Reading a minibinder interface on a bacterial VOC protein

The target is a bacterial VOC domain-containing protein, or possibly one domain of it.

Target sequence: MTIGDGTTLLDIDHVHVFVADCAAARQWYARVLGLTPVPELEFWAREGGPLALSNPARTVTLALFEQSESVHRAIVALRVSGADFLAWQRDLSTAPDLAVRRADHAVAWSLYFADPDGNRFEITTYDHATVAAVIADN

Starting binder: SPRYADMTPDEIADALVEEAKPIVEEYDLTDEQFEKKLAVLKWQFAREIYRAKREARNDAEYQRAVEALRARYRDSIEILVEAYAAKKQQ

The two are predicted to dock like this:
Amino acid sequence: MTIGDGTTLLDIDHVHVFVADCAAARQWYARVLGLTPVPELEFWAREGGPLALSNPARTVTLALFEQSESVHRAIVALRVSGADFLAWQRDLSTAPDLAVRRADHAVAWSLYFADPDGNRFEITTYDHATVAAVIADN
Amino acid sequence: SPRYADMTPDEIADALVEEAKPIVEEYDLTDEQFEKKLAVLKWQFAREIYRAKREARNDAEYQRAVEALRARYRDSIEILVEAYAAKKQQ
């Protein structure tokens, strides 16, 4: 018998992200990923716990932990549509402080970048054909 | 007419918490842990409404999902309020 037998898992609730300076990271995540503090959970940050950040649709939640010497580095892939992938590529390219790398994985496209603390992010779409068509048209 | 037709998920969640305020005020529930637990319930409720909005095939399915979620979270809030009302009377 499987311990986790069934479909009772709903989603990934949140991801832990370690940063040297939560105030600076809050600004970075708002600008780059559109993630902002969750008002209902701000008491955790005031009490020495994590700063919870989420998108407007509340489908992505990061829990930021402030640690100046953490060796932990998050690696997070975030799914978008093919059209949104193209928009993300364009918008991220306007940020001079980001080193964005695009990869063609045959069945998917990914954009790779990092926050100032070295936490790594992918923006990924499985709508390969939509993106490929635009790139081919250059 | 559907009460939630023009409300965002965040507005629906706010409205449920607002419905509890008369009872909170009646028992003067100012315990810090109560307030945190209520805030967390609101947060969970809002997230579940956003999920229902994304997954619903039409407005009728969305309205039914919201009504079911609202009933569940109202029950949770009532249990929370009753626990702290009883604690306050000790």
């Amino acid at each position: 018998m499987t311990i986790g037998d069934g479909t009772t898992l709903l989603d990934i609730d949140h991801v832990h992200v370690f940063v040297a300076d939560c105030a600076a990271a809050r600004q970075w995540y708002a600008r780059v990923l559109g993630l902002t503090p969750v008002p209902e959970l701000e008491f955790w940050a005031r009490e020495g716990g994590p700063l919870a950040l989420s998108n407007p649709a509340r489908t992505v939640t990061l829990a930021l932990f402030e640690q100046s010497e953490s060796v932990h580095r998050a690696i997070v892939a975030l799914r978008v549509s093919g059209a949104d992938f193209l928009a993300w590529q364009r918008d991220l390219s306007t940020a001079p402080d980001l080193a964005v790398r695009r990869a063609d994985h045959a069945v998917a496209w990914s954009l790779y970048f990092a926050d100032p603390d070295g936490n790594r992010f992918e923006i990924t779409t499985y709508d390969h054909a939509t993106v490929a068509a635009v790139i081919a048209d250059n | 007419s559907p009460r939630y037709a023009d409300m965002t998920p965040d507005e629906i969640a706010d409205a449920l918490v607002e419905e509890a305020k008369p009872i909170v005020e009646e028992y003067d529930l100012t315990d810090e842990q109560f307030e945190k637990k209520l805030a967390v319930l609101k947060w969970q409720f809002a997230r579940e409404i956003y999920r229902a909005k994304r997954e619903a095939r039409n407005d009728a399915e969305y309205q039914r999902a919201v009504e079911a979620l609202r009933a569940r979270y109202r029950d949770s809030i009532e249990i929370l309020v009753e626990a702290y009302a009883a604690k306050k009377q000790q």

The site consists mostly of target loops, carrying L10, D11, D13, V38, E40, L41 and P56 through T59. The target's helical F43 and E47 and its strand residues S54, T61 and R79 complete it.

The binder has 90 residues and faces the site mainly with its second helix. Each candidate makes one or two replacements in the incumbent, the best binder so far. All structures and binding changes here are computed predictions, not laboratory measurements.

Is E to N at position 32 a predicted gain, loss or wash? A wash, so the starting design stays. Binder E32, in helix 2, sits near the similarly charged target E47. Asparagine removes that pairing and only grazes E47, which suggests the repulsion costs little.

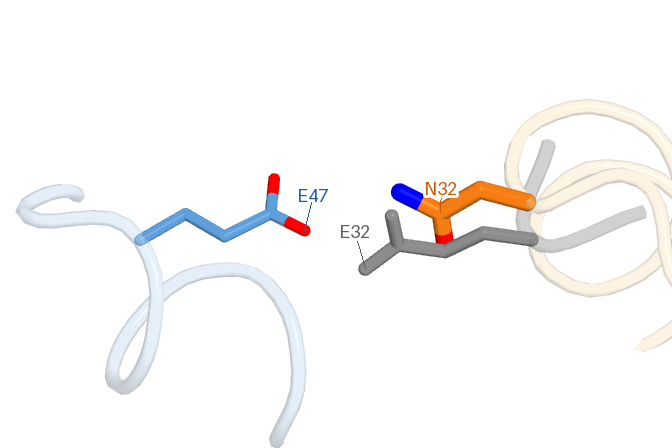
E to N at position 32 beside target E47, with the old side chain gray, the new one orange and target residues blue. Throughout, dashed lines are the polar contacts of just the one model drawn; the description keeps to bonds found in a majority of the models.

Is predicted binding preserved, improved or reduced after K to R at position 36 and R to Q at position 47? Greatly reduced. In the incumbent's second helix, K36 rests on target F43 and forms a salt bridge with E47, while R47 pairs with target D13 and lies against R58. The candidate cannot be placed reliably. Losing the charge facing D13 is a plausible cause, but a bulkier group at 36 could also matter.

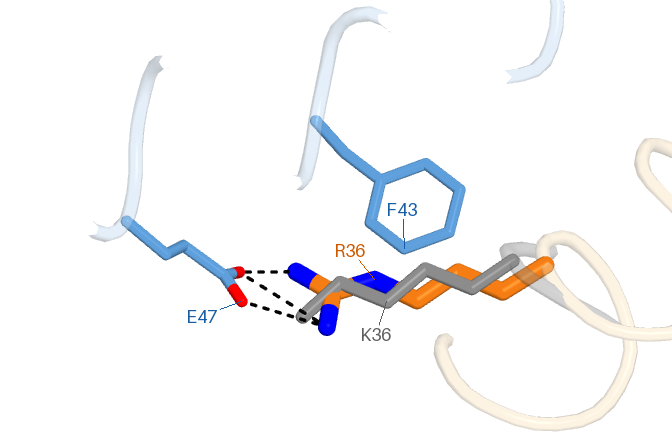
K to R at position 36, with target F43 and E47.

Are A to D at position 46 and R to Q at position 54 harmful or helpful to the modelled complex? Neither, and the incumbent stays. Binder A46 touches target R58; aspartate makes that a salt bridge but also approaches the acidic target E40, so attraction and repulsion may cancel. Binder W43 gains contact with R58, and position 54 skims target T59 before and after.

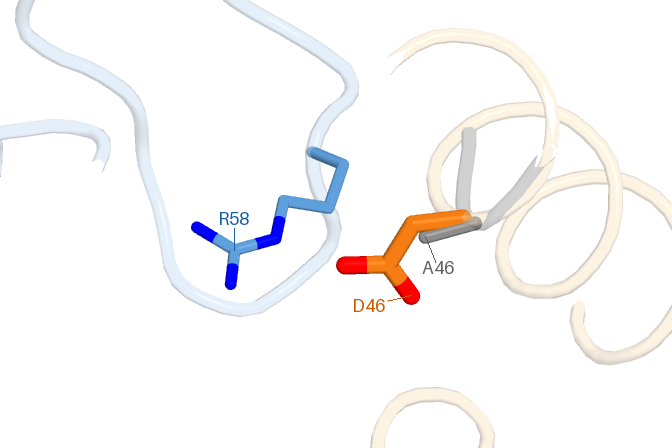
A to D at position 46, with target R58.

Is expected binding increased, decreased or unchanged by R to M at position 51 and R to L at position 54? Decreased. These helix 2 arginines only brush target L10 and T59, respectively, yet with both made hydrophobic, no dependable binding arrangement emerges. Such faint contacts do not explain the decline.

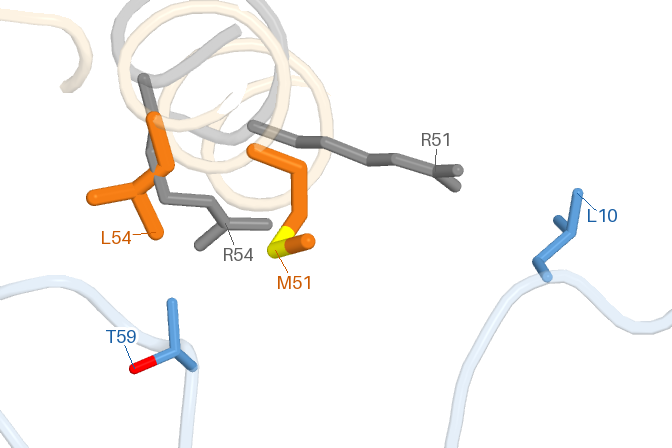
R to M at position 51 and R to L at position 54, with target L10 and T59.

Does Y to G at position 50 compute as a gain, loss or wash? A gain, and this candidate becomes the incumbent. The helix 2 tyrosine hydrogen-bonds to the backbone of target P56 and leans on A57 and R58, whereas glycine hardly reaches A57 and T59. Binder P9 now meets target A57, so removing the ring may let helix 1 settle against this loop. The gain comes despite new like-charge approaches, binder D14 to target E40 and binder R54 to target R79.

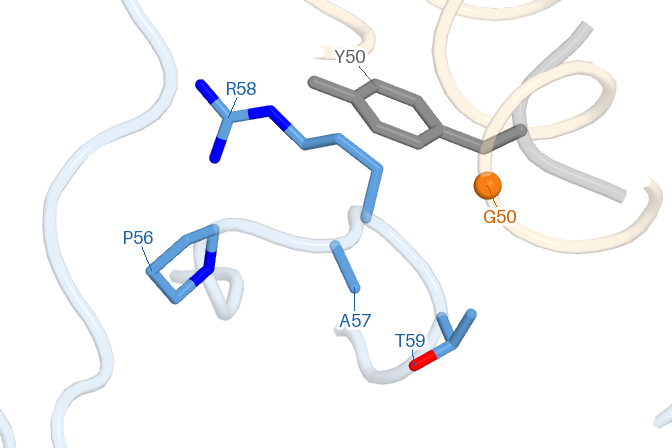
Y to G at position 50, with target P56, A57, R58 and T59.

Do K to V at position 36 and R to N at position 47 preserve, improve or reduce predicted binding? They reduce it sharply. Neither new side chain is charged, and the salt bridges to target E47 and D13 disappear. The binder docks differently, with its V36 on target V107 and its N47 on target R79, suggesting that one or both bridges help set its orientation.

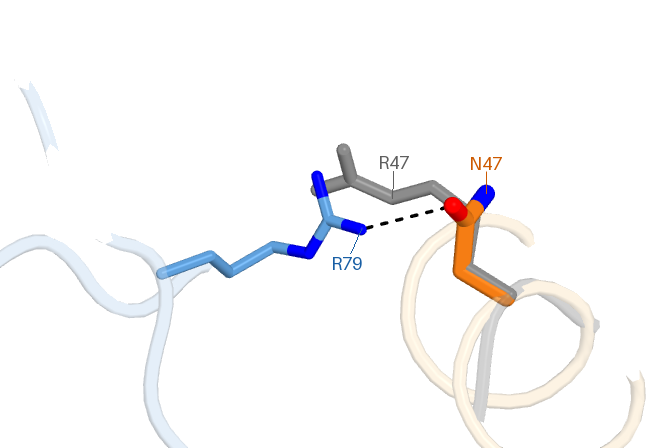
R to N at position 47 near target R79, with the old binder laid onto the new pose.

Are I to V at position 12 and E to K at position 35 predicted to harm or help? They help, and both are carried forward. Neither position, in helices 1 and 2 respectively, holds a steady target contact before or after, and binder R47 stops resting against target R58. The contacts offer no clear explanation, though a more positive binder may suit this site's acidic residues.

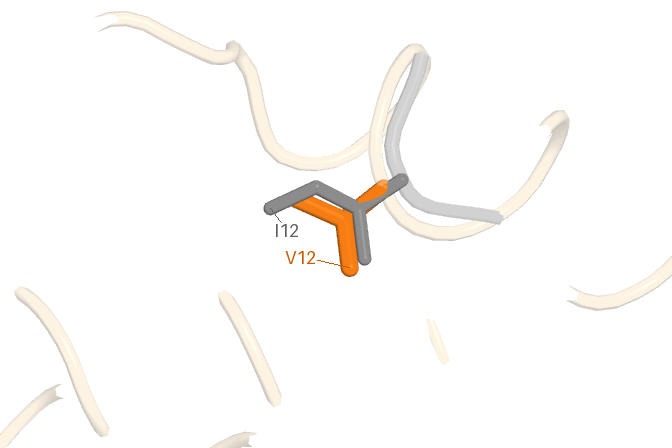
I to V at position 12, with no target residue close enough to draw.

Do Q to N at position 44 and E to A at position 82 leave computed binding increased, decreased or unchanged? Essentially unchanged, so neither is kept. These positions in helices 2 and 3 make no lasting contact with the target in either design, consistent with their tolerating shorter side chains.

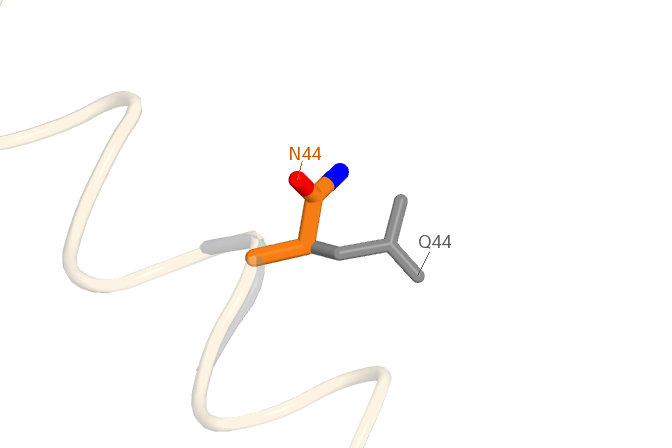
Q to N at position 44, with no target residue near enough to show.

Do V to M at position 40 and K to E at position 42 give a predicted gain, loss or wash? A large loss, with no trustworthy placement of the binder. In the incumbent, V40 nestles against target F43, and K42 lies along target E40 in a salt bridge. Glutamate would turn that attraction into repulsion, and methionine might crowd the ring; their effects cannot be separated here.

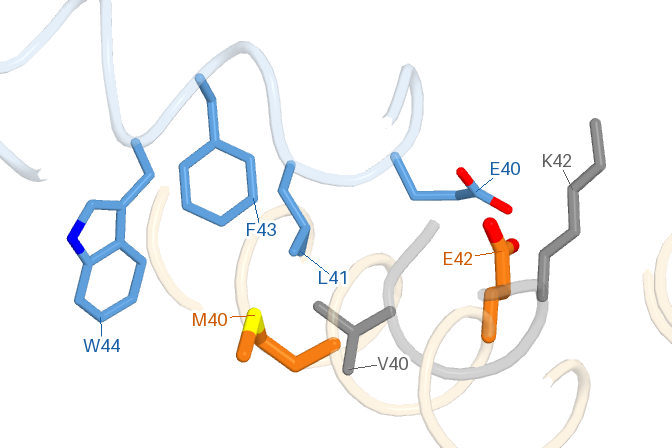
V to M at position 40 and K to E at position 42, with target E40, L41, F43 and W44.

Is modelled binding preserved, improved or reduced following D to T at position 10 and R to F at position 54? Much reduced. Binder D10 links helix 1 to target R58 through a salt bridge, while neutral threonine merely brushes target P56. Phenylalanine removes the like charge near target R79 and scarcely touches it. Binder R47 gains a bridge to target D11 and contact with R58, apparently too little to compensate.

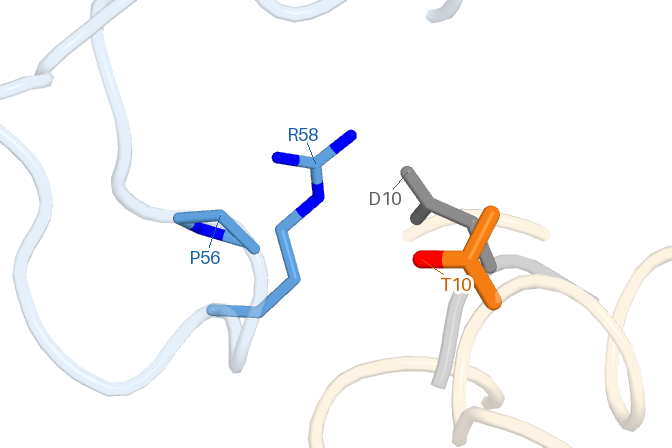
D to T at position 10, with target P56 and R58.

Are P to E at position 2 and S to L at position 76 harmful or helpful to the predicted complex? Helpful, and this candidate takes over as incumbent. Position 2 lies in a loop and 76 in helix 3, both without steady target contacts in either design, so the interface does not explain the gain. Leucine favors helices more than serine does and might steady the fold, but neither replacement is tested alone.

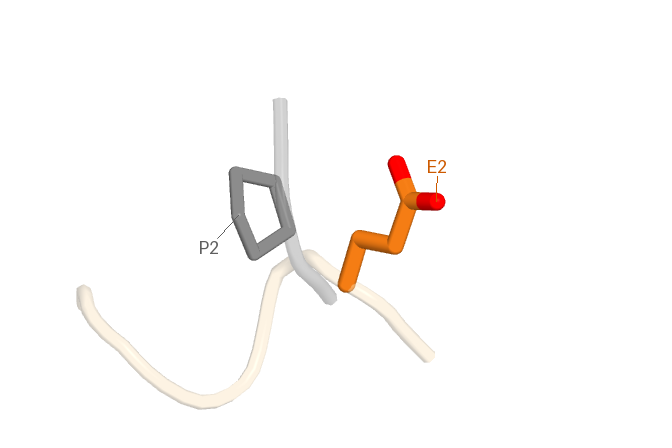
P to E at position 2, with no target residue within drawing range.

Is expected binding increased, decreased or unchanged by D to F at position 10? Strongly decreased. The salt bridge to target R58 gives way to an aromatic ring lying against target E40. This replacement isolates position 10 and suggests that added bulk is a poor substitute for the charge pair.

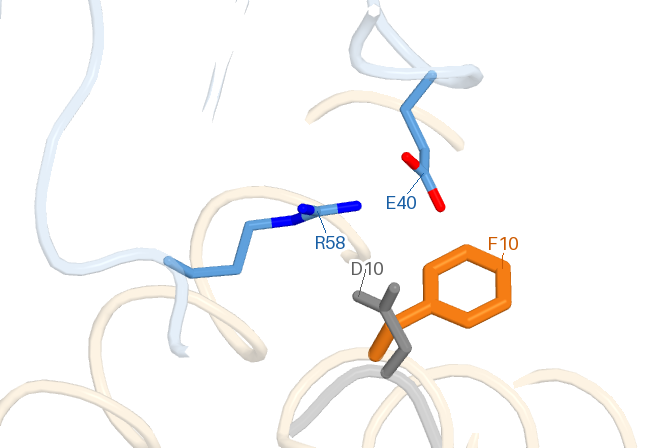
D to F at position 10, with target E40 and R58.

Is the prediction for D to E at position 10 with R to P at position 54 a gain, loss or wash? A heavy loss. Glutamate keeps the bridge to target R58, but its longer side chain brings negative charge near target E40. Proline ends the like-charge approach to target R79, yet may distort helix 2 because it lacks a backbone hydrogen-bond donor. Either could be responsible.

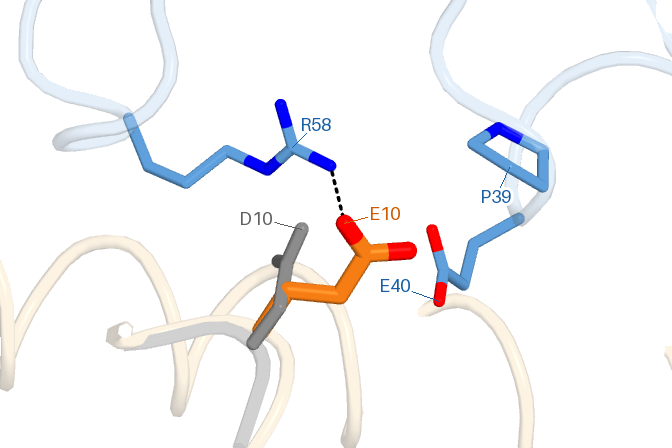
D to E at position 10, with target P39, E40 and R58.

Does W to I at position 43 preserve, improve or reduce computed binding? It reduces it severely. From helix 2, the incumbent's tryptophan spreads across target V38, E40, L41, S54, R58 and T61. With isoleucine, the binder's placement becomes uncertain, probably because a small branched side chain cannot fill the space the broad ring occupies.

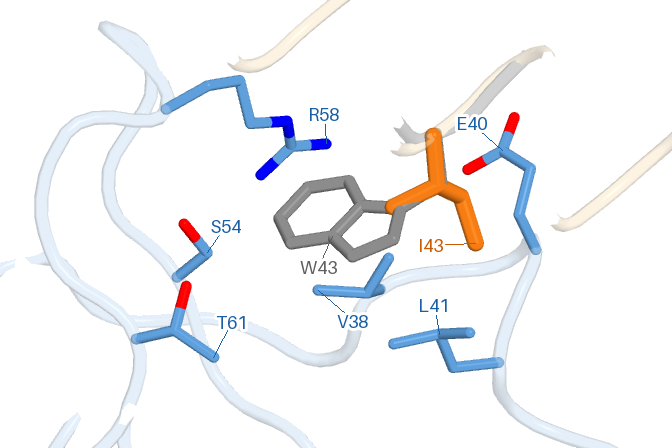
W to I at position 43, laid onto the earlier pose, with target V38, E40, L41, S54, R58 and T61.

Is R to E at position 47 expected to harm or help the complex? It does great harm, leaving no convincing docked arrangement. Binder R47 holds target D13 by both a salt bridge and a hydrogen bond to its backbone. Glutamate can supply neither and would likely be repelled by this acidic loop.

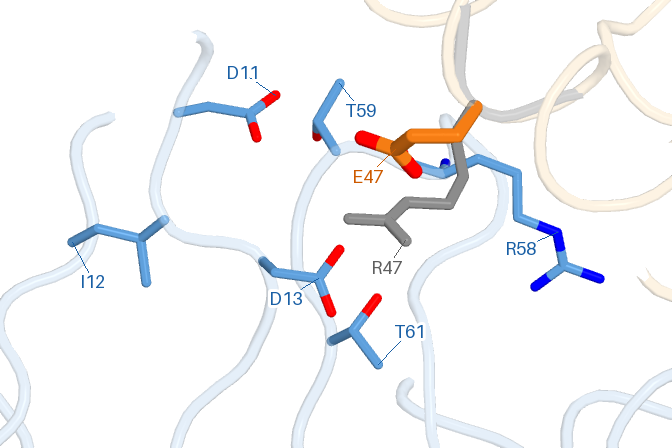
R to E at position 47, laid onto the earlier pose, with target D11, I12, D13, R58, T59 and T61.

Is predicted binding increased, decreased or unchanged after A to D at position 39 and A to P at position 46? Greatly decreased. Position 39 still meets target E40, now acid against acid, and proline presses on target R58, which the incumbent's alanine only grazes. Binder K42 loses its packing and salt bridge with E40, and binder P9 leaves target A57. Repulsion, a disturbed helix 2 or both could account for this.

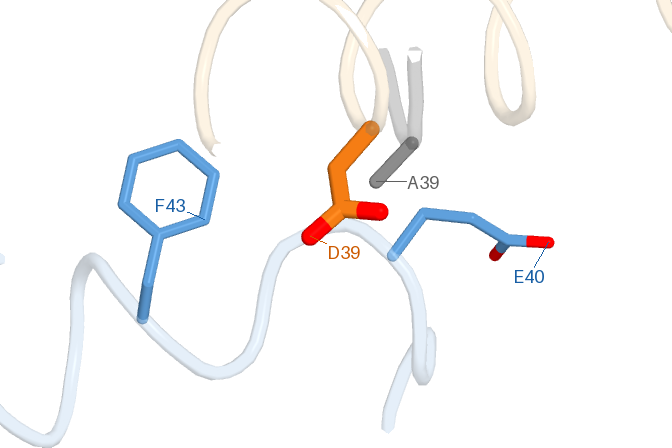
A to D at position 39, with target E40 and F43.

Do P to V at position 9 and R to G at position 54 make a modelled gain, loss or wash? A wash, and the incumbent stands. Valine covers target A57 and R58 as proline does. Glycine removes the positive charge near target R79 without evident benefit, suggesting that this repulsion is minor.

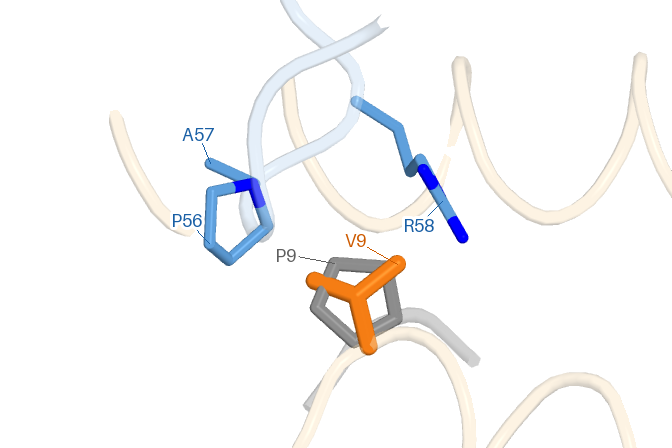
P to V at position 9, with target P56, A57 and R58.

Is predicted binding preserved, improved or reduced following K to Q at position 36 and G to N at position 50? Reduced by a wide margin. Glutamine stays on target F43 but trades the salt bridge with E47 for a hydrogen bond. Asparagine settles on target A57 as binder P9 loses it. Binder A46 and R47 gain contact with target R58, while binder W43 loses target S54. Renewed bulk at 50 may shift the binder, though the missing charge at 36 could matter as much.

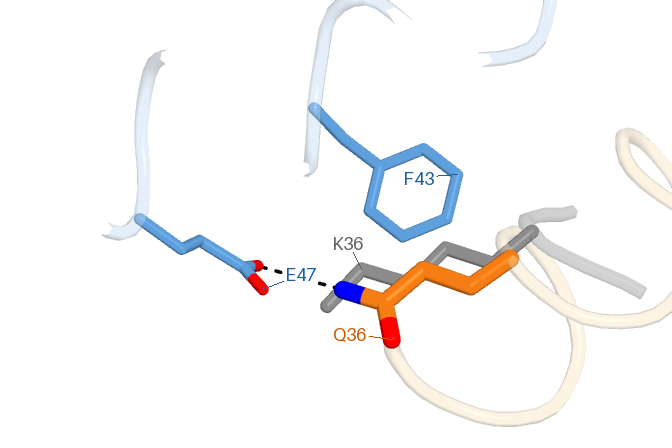
K to Q at position 36, with target F43 and E47.

The best design overall carries P to E at position 2, I to V at position 12, E to K at position 35, Y to G at position 50 and S to L at position 76. Its predicted binding is far better than the starting design's, and its interface is modelled with confidence.

Final binder: SERYADMTPDEVADALVEEAKPIVEEYDLTDEQFKKKLAVLKWQFAREIGRAKREARNDAEYQRAVEALRARYRDLIEILVEAYAAKKQQ

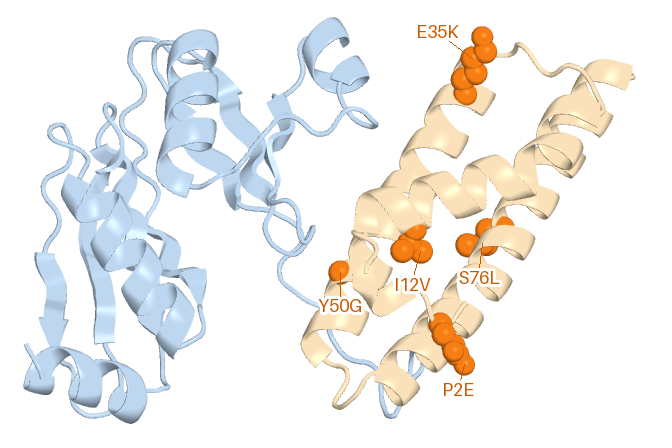
The final complex, with the target pale blue, the binder pale orange and side chains that differ from the start as orange spheres.

The predictions favor a binder with a broad aromatic side chain, W43, set between the target loops bearing E40 and R58. Positive residues along the same helix meet the target's acids: binder K36 with E47, K42 with E40, and R47 with D13. Binder D10 supplies a short acidic partner for target R58. Single replacements support the importance of positions 10, 43 and 47; the evidence for 36 and 42 comes only from paired changes.

Around these, the favored design keeps compact side chains: binder A39 against target E40, V40 against target F43, proline or perhaps valine at 9 against target A57 and R58, and glycine at 50. Binder R51 rests on target L10, while position 54 appears more tolerant. The predictions argue against shrinking the tryptophan or removing or reversing the paired charges and, less directly, against acids crowding target E40, prolines in helix 2 and bulk at 50. They can also reward replacements that make no steady contact with the target.